Target, a bacterial FlgD/Vpr Ig-like domain-containing protein: MERTGEYAVRPARHRLYQNSPNPFNEKTTIRFEIPQTGLVSLCIYNVSGQLLRELMHGYRNAGCYRVTWDGRDSLGRSVASGVYFYSLKATGYRETRKMVLLR

Starting binder, a nanobody: QVQLQESGGGLVQAGGSLRLSCAASGSISNFAAIGWYRQAPGKQRELVAAIASDGRTYYANSVKGRFTISRDNAANTVYLQMNSLKPEDTAVYYCNVLLYNSDDDLDLYWGQGTQVTVSS

Backbone model:
């Protein structure tokens, strides 16, 4: 389940929030808002630019979203401590932010 | 805007010690994390040691007990004390600082790197 709560108001714009907690040692939550229905992806990359995990991919309604990352790659293996990037892509919108995993 | 300058690298025999320094051009008191990464030829850059904003320190398993990260707030400087050096520690070492900005995002800063070579 990738959502919490109900949408009361459609967001006016795209927004990608800083993950919380940060730094994190086990799990972190990434929040974002999309103002229109369309194709959305949320991906995790390491400092070398390698894709580690696709947390969300697919058609999504306009709304507010919360997605948790447990510090594991697409094969379920724990990634090393360090800096990671999370990137939100939607129609006409792309934003990347940084997060810090310290075990 | 912060600039980071590493120093203290060099050639050392196995079992020796080096102390790396990283001087910041401005205050880094609002950091989320400060750390040292290293990159050996043909390998990816890896975290070696870090200090989190809450003061806790973190070390890669390969350096625990041999390396110590510290900082001097008054001098805006971060250190990596490297003892009992092994040839496997040969790499370029990079200072890294993440600072919170006004948009609640993180600004990522890297130094230029300093070479550490450990001969057997």
């Amino acid at each position: 389940m990738e959502r919490t709560g109900e949408y009361a108001v459609r967001p006016a714009r795209h927004r990608l929030y800083q993950n919380s907690p940060n730094p994190f040692n086990e799990k972190t939550t990434i929040r974002f808002e999309i103002p229109q229905t369309g194709l959305v992806s949320l991906c995790i990359y390491n400092v070398s630019g390698q894709l580690l995990r696709e947390l969300m991919h697919g058609y999504r309604n306009a709304g507010c979203y919360r997605v948790t990352w447990d510090g594991r790659d697409s094969l379920g293996r724990s990634v090393a401590s360090g800096v990671y990037f999370y990137s939100l892509k939607a129609t006409g919108y792309r934003e990347t932010r940084k997060m810090v995993l310290l075990r | 805007q912060v600039q980071l300058q590493e120093s203290g690298g060099g050639l050392v025999q196995a079992g020796g010690s080096l102390r790396l320094s990283c001087a910041a051009s401005g205050s880094i008191s609002n950091f989320a994390a400060i750390g040292w990464y290293r990159q050996a030829p043909g390998k990816q850059r890896e975290l070696v040691a870090a200090i989190a904003s809450d003061g806790r320190t973190y070390y890669a398993n390969s350096v625990k007990g041999r390396f110590t990260i510290s900082r001097d707030n008054a001098a805006n400087t971060v250190y990596l004390q490297m003892n009992s050096l092994k040839p496997e520690d040969t790499a370029v070492y990079y200072c890294n600082v993440l600072l919170y900005n006004s948009d609640d995002d993180l600004d990522l800063y890297w130094g230029q790197g300093t070479q550490v070579t450990v001969s057997s």

Numbering runs sequentially along each chain. Every effect on binding described here comes from a structure prediction model, not a laboratory test, and so do the structures.

Where does the binder sit? The site combines target strand residues N46, G82, V83, F85, R97, K98, V100 and L102 with loop residues Q18, N22, P23, V47, S48, Q50, S81 and R103. V83, F85, V100 and L102 offer greasy surface, while R97, K98 and R103 carry positive charge.

The starting nanobody meets this surface with three loops and part of its framework. In CDR1, A33 packs on the target's V100. In CDR2, A50 and Y58 pack on L102, and Y58 also reaches R103. In CDR3, L98 covers V83 and V100, L106 and L108 lie on K98, L108 also meets F85, and D103 and D105 form salt bridges with R97. From the framework, Y37 bonds to the backbone of V83, Q44 bonds to S48 and Q50, and L47 packs on S81 and G82.

## Trial 1: A50F/D103I

What happens when A50, a small CDR2 residue on the target's L102, becomes a large aromatic, while D103 in CDR3 gives up its charge for a greasy side chain?

Result: the mutant is predicted to bind more weakly than the start, which stays the running best. F50 does spread over the target's G82, V83, V100 and L102, but I103 has no lasting contact where D103 had a salt bridge with R97. L47 also leaves G82, and L98 leaves V100. The lost charge pair may outweigh the added packing, though the two edits are not separated.

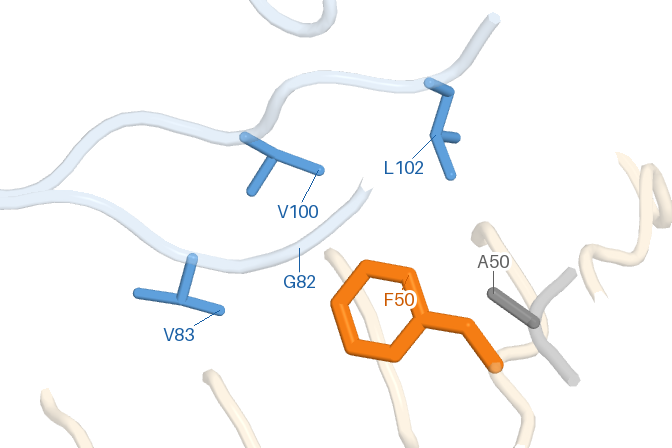
Close-up of A50F beside target residues G82, V83, V100 and L102, with the old side chain in gray, the new one in orange and the target in blue. Here and below, any dashes link polar atoms that lie close in one sampled model; the discussion ignores those that don't recur across predictions.

## Trial 2: D104N/L106Y

Two CDR3 edits come next. Can N104 replace an aspartate near the target's R97, and can a tyrosine do the work of L106 on K98?

Result: predicted affinity is lower, and the running best is unchanged. On paper the contacts look richer. N104 gains a backbone hydrogen bond to the target's R97, and Y106 keeps L106's packing and backbone bond at K98 while adding Q18 and a hydrogen bond to N22. The one listed loss is L98's packing on V83. These contacts do not explain the drop.

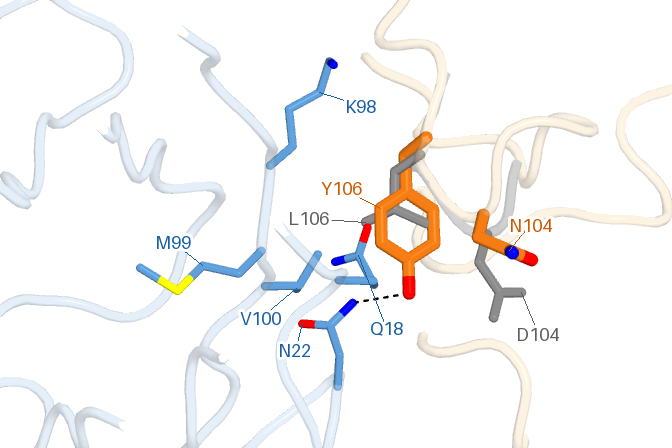
Close-up of L106Y and D104N near target residues Q18, N22, K98, M99 and V100.

## Trial 3: D54G/L106Y

L106Y returns, now paired with a glycine at D54, a CDR2 residue with no steady contact to the target. Does the new partner change the answer?

Result: this mutant, too, is predicted to bind more weakly than the running best, which stays as it was. The model does not settle on a reliable pose, so the new contacts cannot be read. L106's packing and backbone bond at the target's K98 are what the edit puts at risk, but the blame cannot be divided between the two positions.

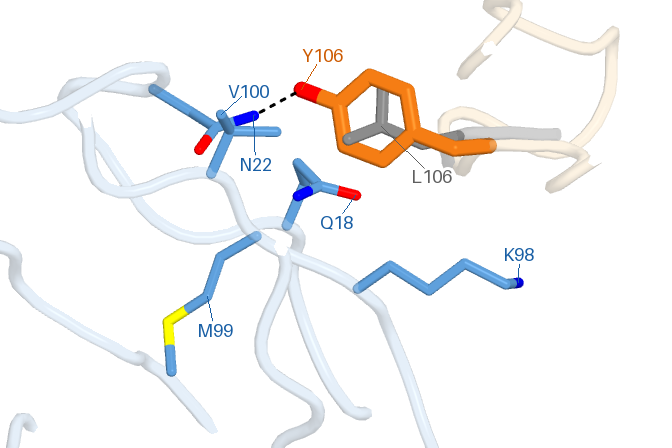
Close-up of L106Y near target residues Q18, N22, K98, M99 and V100.

## Trial 4: A33I/Y58I

What if two residues facing the greasy part of the site both become isoleucine, A33 in CDR1 growing and Y58 in CDR2 losing its aromatic ring?

Result: the mutant is predicted to bind more tightly, and both edits carry forward into the new running best. I33 still packs on the target's V100, and I58 keeps L102 while dropping R103. In the framework, Y37 and R45 now pack on V47, and R45's backbone bonds to S48. Against that, Q44 loses its bond to Q50, L47 leaves G82 and L98 leaves V100. A larger greasy side chain at 33 plausibly suits V100, but the pair shares the credit.

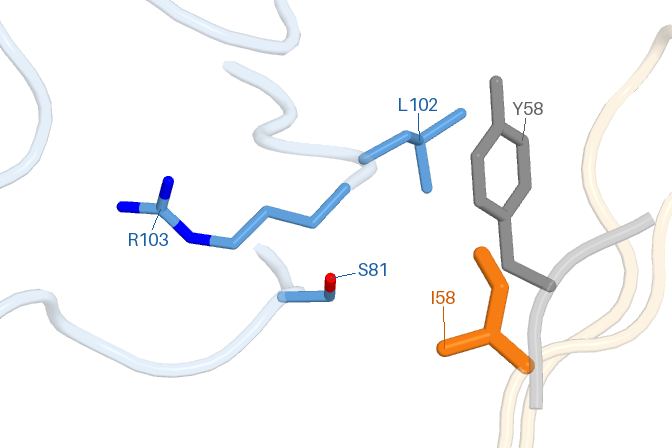
Close-up of Y58I beside target residues S81, L102 and R103.

## Trial 5: I33V/L98R

Can CDR1 manage with the slightly smaller V33 while CDR3 trades greasy L98, which packs on the target's V83 and K98, for a positively charged arginine?

Result: predicted affinity is far lower, so I33 and L98 stay. No trustworthy pose emerges to show what replaces the old contacts. A likely factor is charge, since R98 would place a positive group close to the target's own positive K98. I33V changes at the same time, so its share is unknown.

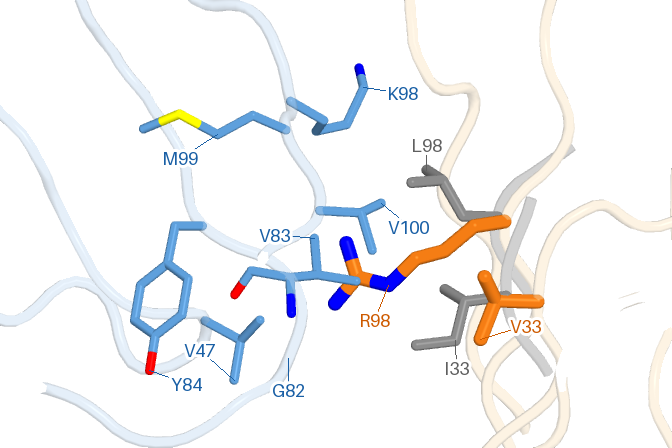
Close-up of L98R and I33V, with the mutant laid onto the earlier design's pose, near target residues V47, G82, V83, Y84, K98, M99 and V100.

## Trial 6: I33L

Isoleucine and leucine are the same size and equally greasy, differing only in where they branch. Does that matter at CDR1 position 33?

Result: yes, by prediction. The mutant is expected to bind more tightly, and L33 joins the running best. As a lone edit, it takes the credit. Its own contacts don't obviously account for the gain, because L33 only lightly touches the target's V83, V100 and L102 where I33 packed on V100. Elsewhere D105 now packs on R97 and forms a salt bridge with K98, while A52 leaves L102, L98 leaves K98 and D104's backbone bond to R97 disappears. The improved charge pairing may help.

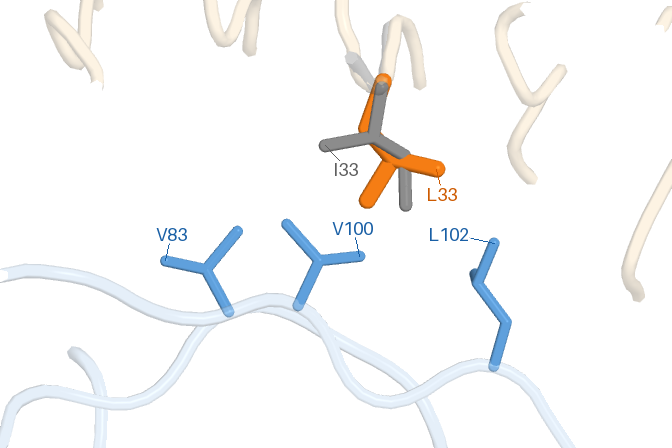
Close-up of I33L beside target residues V83, V100 and L102.

## Trial 7: L33M/A52L

Would a flexible methionine at 33, joined by a larger greasy residue at CDR2 position 52, cover the target's strands better?

Result: the mutant is predicted to bind about as tightly as the running best, which is kept. M33 packs on the target's V83, and L52 packs on L102, which A52 had only grazed. Meanwhile R56, another CDR2 residue, lets go of L102. Gain and loss on the same target residue may roughly cancel.

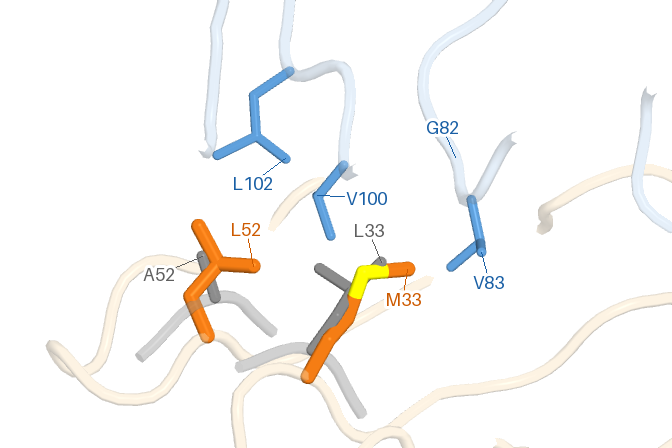
Close-up of L33M and A52L beside target residues G82, V83, V100 and L102.

## Trial 8: L33Y/L98F

If leucines serve at 33 in CDR1 and 98 in CDR3, might aromatic rings serve better at both?

Result: the model expects much weaker binding, and both leucines remain. Before the edits, L33 lightly touched the target's V83, V100 and L102, and L98 packed on V83. Afterwards the predicted pose is too uncertain to interpret. Two bulkier side chains may simply not fit here, though nothing shows which one matters more.

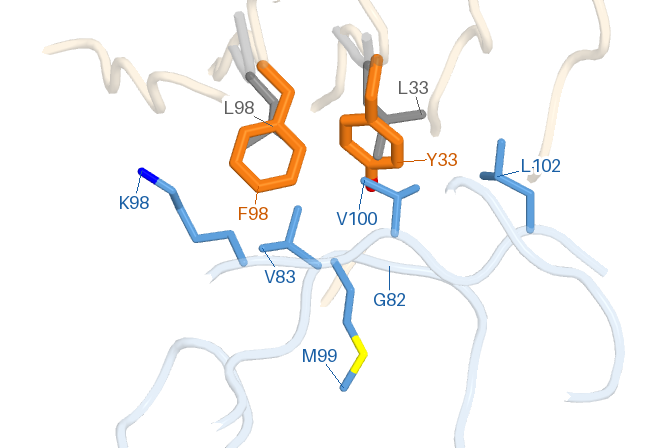
Close-up of L98F and L33Y near target residues G82, V83, K98, M99, V100 and L102.

## Trial 9: D103P/L108I

By now D103 only grazes the target's R97. Can CDR3 afford a proline there, together with an isoleucine in place of L108?

Result: predicted affinity is lower, and neither edit is kept. P103 has no steady contact, and I108 packs on the target's K98 instead of F85. D104 gains a backbone bond to R97, but D105 loses both its packing on R97 and its salt bridge with K98. That weaker charge pairing is a reasonable suspect, with the two edits still entangled.

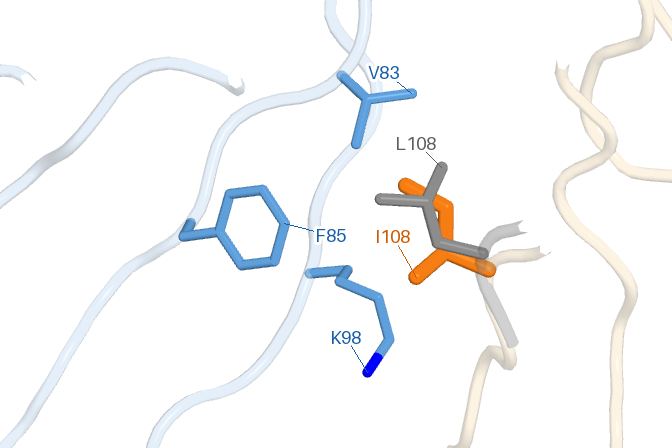
Close-up of L108I beside target residues V83, F85 and K98.

## Trial 10: Y100M/D105Y

D105 packs on the target's R97, bonds to the backbone of K98 and forms a salt bridge with K98. Can a tyrosine stand in for it while Y100, which just brushes P23, becomes methionine?

Result: there is little predicted change, so the running best stands. M100 makes no steady contact. Y105 keeps the packing on the target's R97 but loses both polar links to K98, while L98 and L108 now pack on K98. That extra packing may compensate for the missing charge.

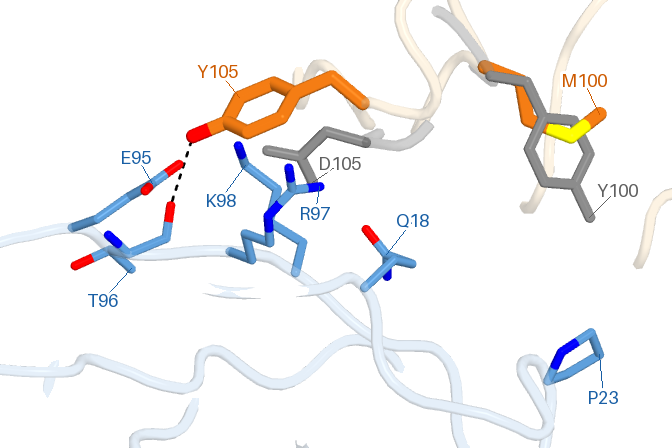
Close-up of D105Y and Y100M near target residues Q18, P23, E95, T96, R97 and K98.

## Trial 11: D104S/D105P

What if two neighboring CDR3 aspartates, both close to the target's positive R97, lose their charges together?

Result: the mutant is predicted to bind far more weakly, and both aspartates stay. S104 keeps a light touch on the target's Q18 and R97, and P105 still packs on R97, but D105's hydrogen bond and salt bridge at K98 are gone. Y100 gains a bond to the backbone of N22, L108 reaches K98, and Q44 leaves Q50. Removing two negative charges beside a positive patch is a plausible cause.

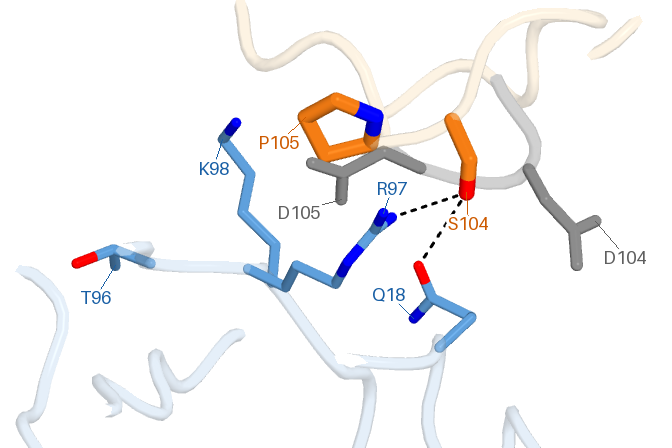
Close-up of D105P and D104S near target residues Q18, T96, R97 and K98.

## Trial 12: D104G/L108Q

L108, late in CDR3, packs on the target's F85. Could a polar glutamine hold that place while D104 shrinks to glycine?

Result: predicted affinity is far lower, and the running best does not move. The mutant's pose is too poorly defined to compare contacts. Glutamine is a poorer match than leucine for greasy F85, which may contribute, but D104G also removes a charge near R97.

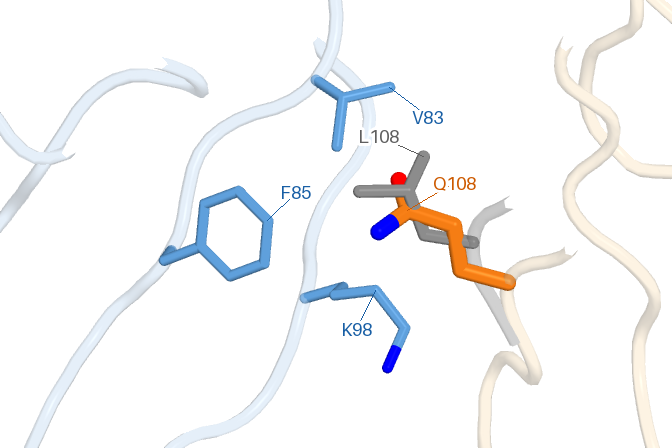
Close-up of L108Q beside target residues V83, F85 and K98.

## Trial 13: R56W

R56 in CDR2 packs on the target's L102. Would a broad aromatic do that job better?

Result: no, the prediction is far weaker binding, and R56 is retained. This edit stands alone, so the drop belongs to it. With no dependable pose for W56, the contacts cannot say why; its bulk may be hard to fit.

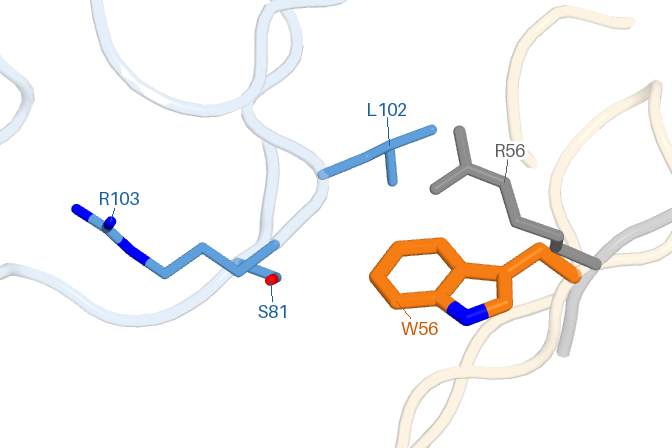
Close-up of R56W beside target residues S81, L102 and R103.

## Trial 14: A32L/I58T

A32 sits in CDR1 without steady contact to the target. What does a leucine there do, when I58 in CDR2 also becomes the smaller, more polar threonine?

Result: the mutant is predicted to bind more tightly, and L32 and T58 enter the running best. L32 packs on the target's P23 and V100, and T58 holds on to L102. L33 now packs on V100, L98 packs on K98, and D105 shifts its salt bridge from K98 to R97. New greasy contact from L32 is a sensible explanation, though T58's share is not isolated.

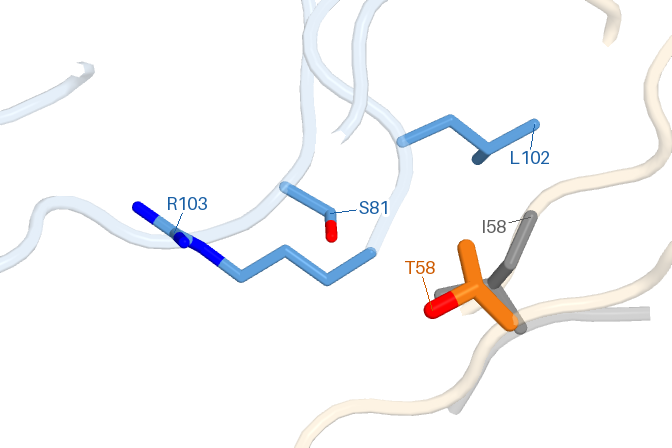
Close-up of I58T beside target residues S81, L102 and R103.

## Trial 15: L106E

L106 lies on the target's positively charged K98. Might a negative glutamate pair with it?

Result: the model predicts far weaker binding, and L106 stays. E106 makes no steady contact, so both the packing and the backbone bond at the target's K98 vanish. R45 loses its backbone bond to S48, and D105 loses its packing and salt bridge at R97. Opposite charge evidently does not replace leucine's greasy contact in this prediction.

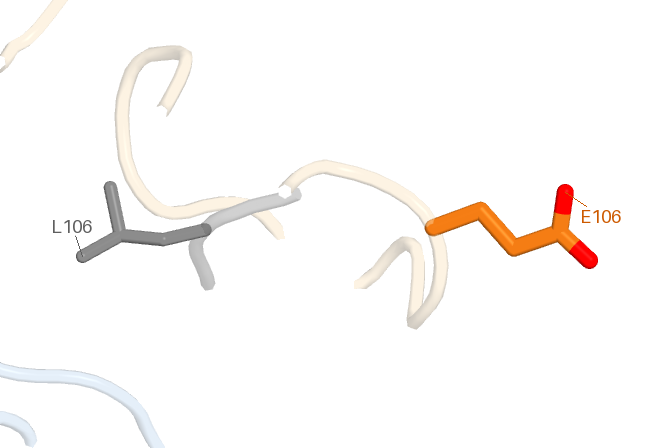
Close-up of L106E, with the old binder laid onto the new pose and no target residue close enough to be drawn.

## Trial 16: L33M/L108Q

Two earlier edits reappear in a new pairing. How do M33 and Q108 fare together on the improved background?

Result: predicted affinity is far lower, and neither is adopted. M33 only brushes the target's V83, V100 and L102, where L33 packed on V100 and L102. Q108 keeps K98 but loses F85. Since M33 was roughly neutral alongside A52L, the polar Q108 draws more suspicion, though the background has changed.

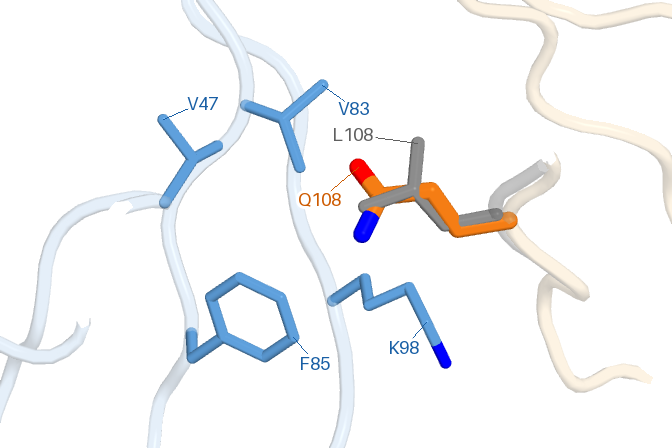
Close-up of L108Q near target residues V47, V83, F85 and K98.

## Trial 17: L32I/L106F

Does the newly placed L32 tolerate a change of branching, and can a phenylalanine take over from L106?

Result: the mutant is predicted to bind much more weakly, leaving the running best intact. I32 merely touches the target's P23 and V100, where L32 packed. F106 keeps the packing and backbone bond at K98 and adds Q18 and N22. The looser CDR1 packing may matter, but the contacts do not account for so large a fall.

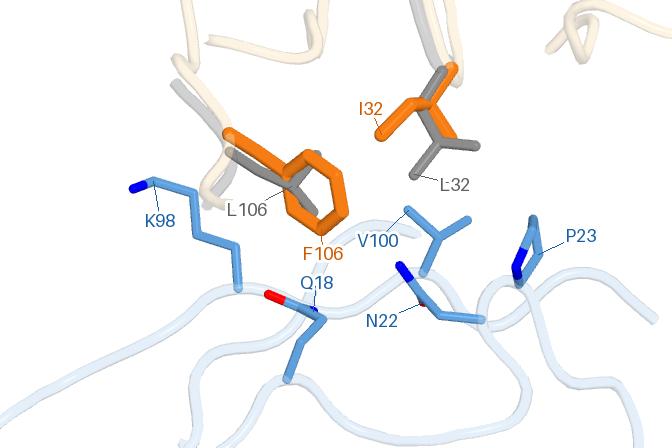
Close-up of L106F and L32I near target residues Q18, N22, P23, K98 and V100.

## Trial 18: T58N/D105T

Can extra hydrogen bonding from CDR2 make up for a lost charge in CDR3?

Result: roughly, yes. Predicted affinity is about level, and the running best is kept. N58 still packs on the target's L102 and adds hydrogen bonds to S81 and to the backbone of R103. T105 barely reaches R97, where D105 had packing and a salt bridge. The new bonds may offset the lost charge pair.

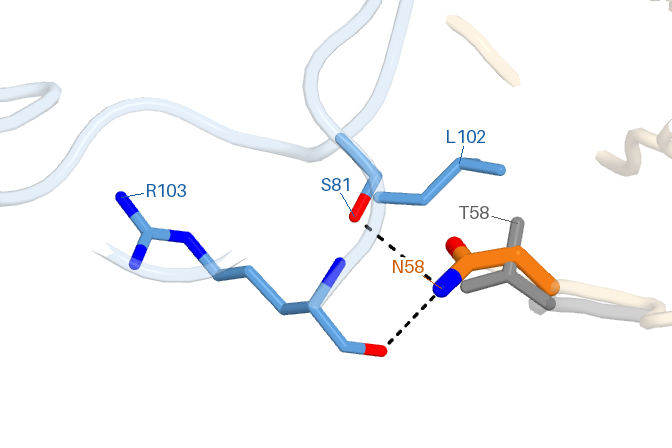
Close-up of T58N beside target residues S81, L102 and R103.

## Trial 19: L98F/L106F

What if both CDR3 leucines flanking the target's K98 turn aromatic?

Result: the mutant is predicted to bind far more weakly, so both leucines remain. F98 packs on the target's K98 and V100, but F106 shifts to Q18 and loses its packing and backbone bond at K98. L33 leaves V100, and D105 no longer packs on R97. The larger rings may disturb their neighbors' packing.

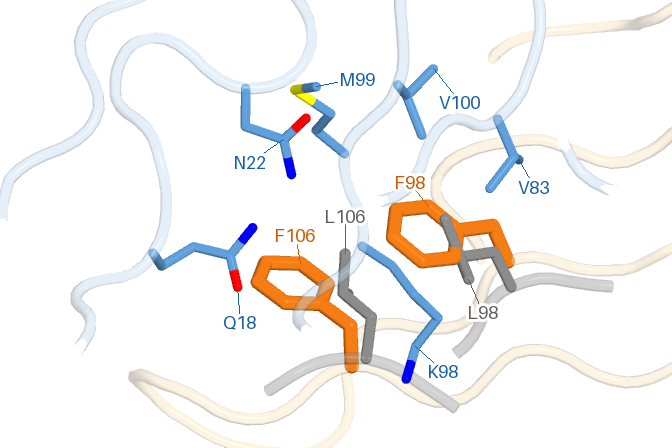
Close-up of L98F and L106F near target residues Q18, N22, V83, K98, M99 and V100.

## The overall best

The best design is the mutant from trial 14, which carries A32L/A33L/Y58T relative to the start. It is predicted to bind far more tightly than the starting nanobody, with a confidently modelled interface.

Final binder: QVQLQESGGGLVQAGGSLRLSCAASGSISNFLLIGWYRQAPGKQRELVAAIASDGRTTYANSVKGRFTISRDNAANTVYLQMNSLKPEDTAVYYCNVLLYNSDDDLDLYWGQGTQVTVSS

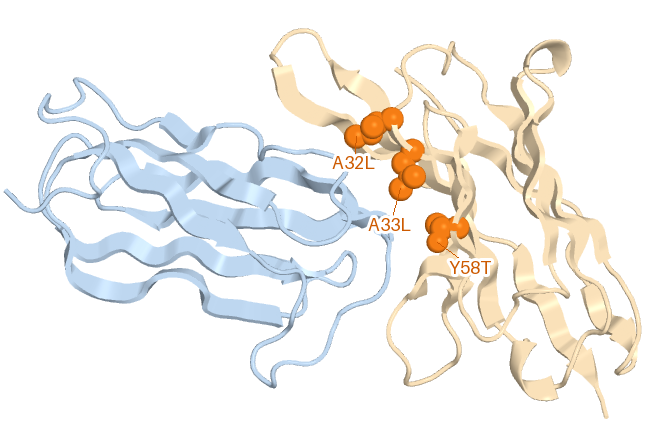
The whole final complex, with the target in pale blue, the binder in pale orange and the side chains that differ from the start as orange spheres.

## What this target wants from a binder

The predictions favor greasy, medium-sized side chains in CDR1. Leucine at 33 beats isoleucine in a direct comparison, and leucine at 32 arrives with a gain, meeting the target's P23 and V100. Methionine at 33 is neutral in one pairing, while tyrosine there appears only in a mutant that fares far worse.

In CDR3, leucine is favored at 98, 106 and 108, against the target's K98 and F85. Glutamate at 106 is clearly disfavored on its own. Tyrosine or phenylalanine at 106, arginine or phenylalanine at 98, and isoleucine or glutamine at 108 all come with losses, but always beside another edit.

Negative charge near the target's R97 and K98 looks useful, yet it is not strictly required at every position. Tyrosine or threonine at 105 comes out level in company, while losing the charges at 104 and 105 together goes with a large drop.

CDR2 should keep hold of the target's L102. Position 58 is forgiving, with threonine and asparagine about equal in the pairings tried, whereas R56 should not become tryptophan. The framework adds support through Y37, Q44, R45, L47 and W110, which meet V47, S48, S81 and V83 and were never edited here.

The broadest caution is that more contacts do not guarantee a better prediction. Large aromatics often gained contacts on this site without any gain in predicted affinity.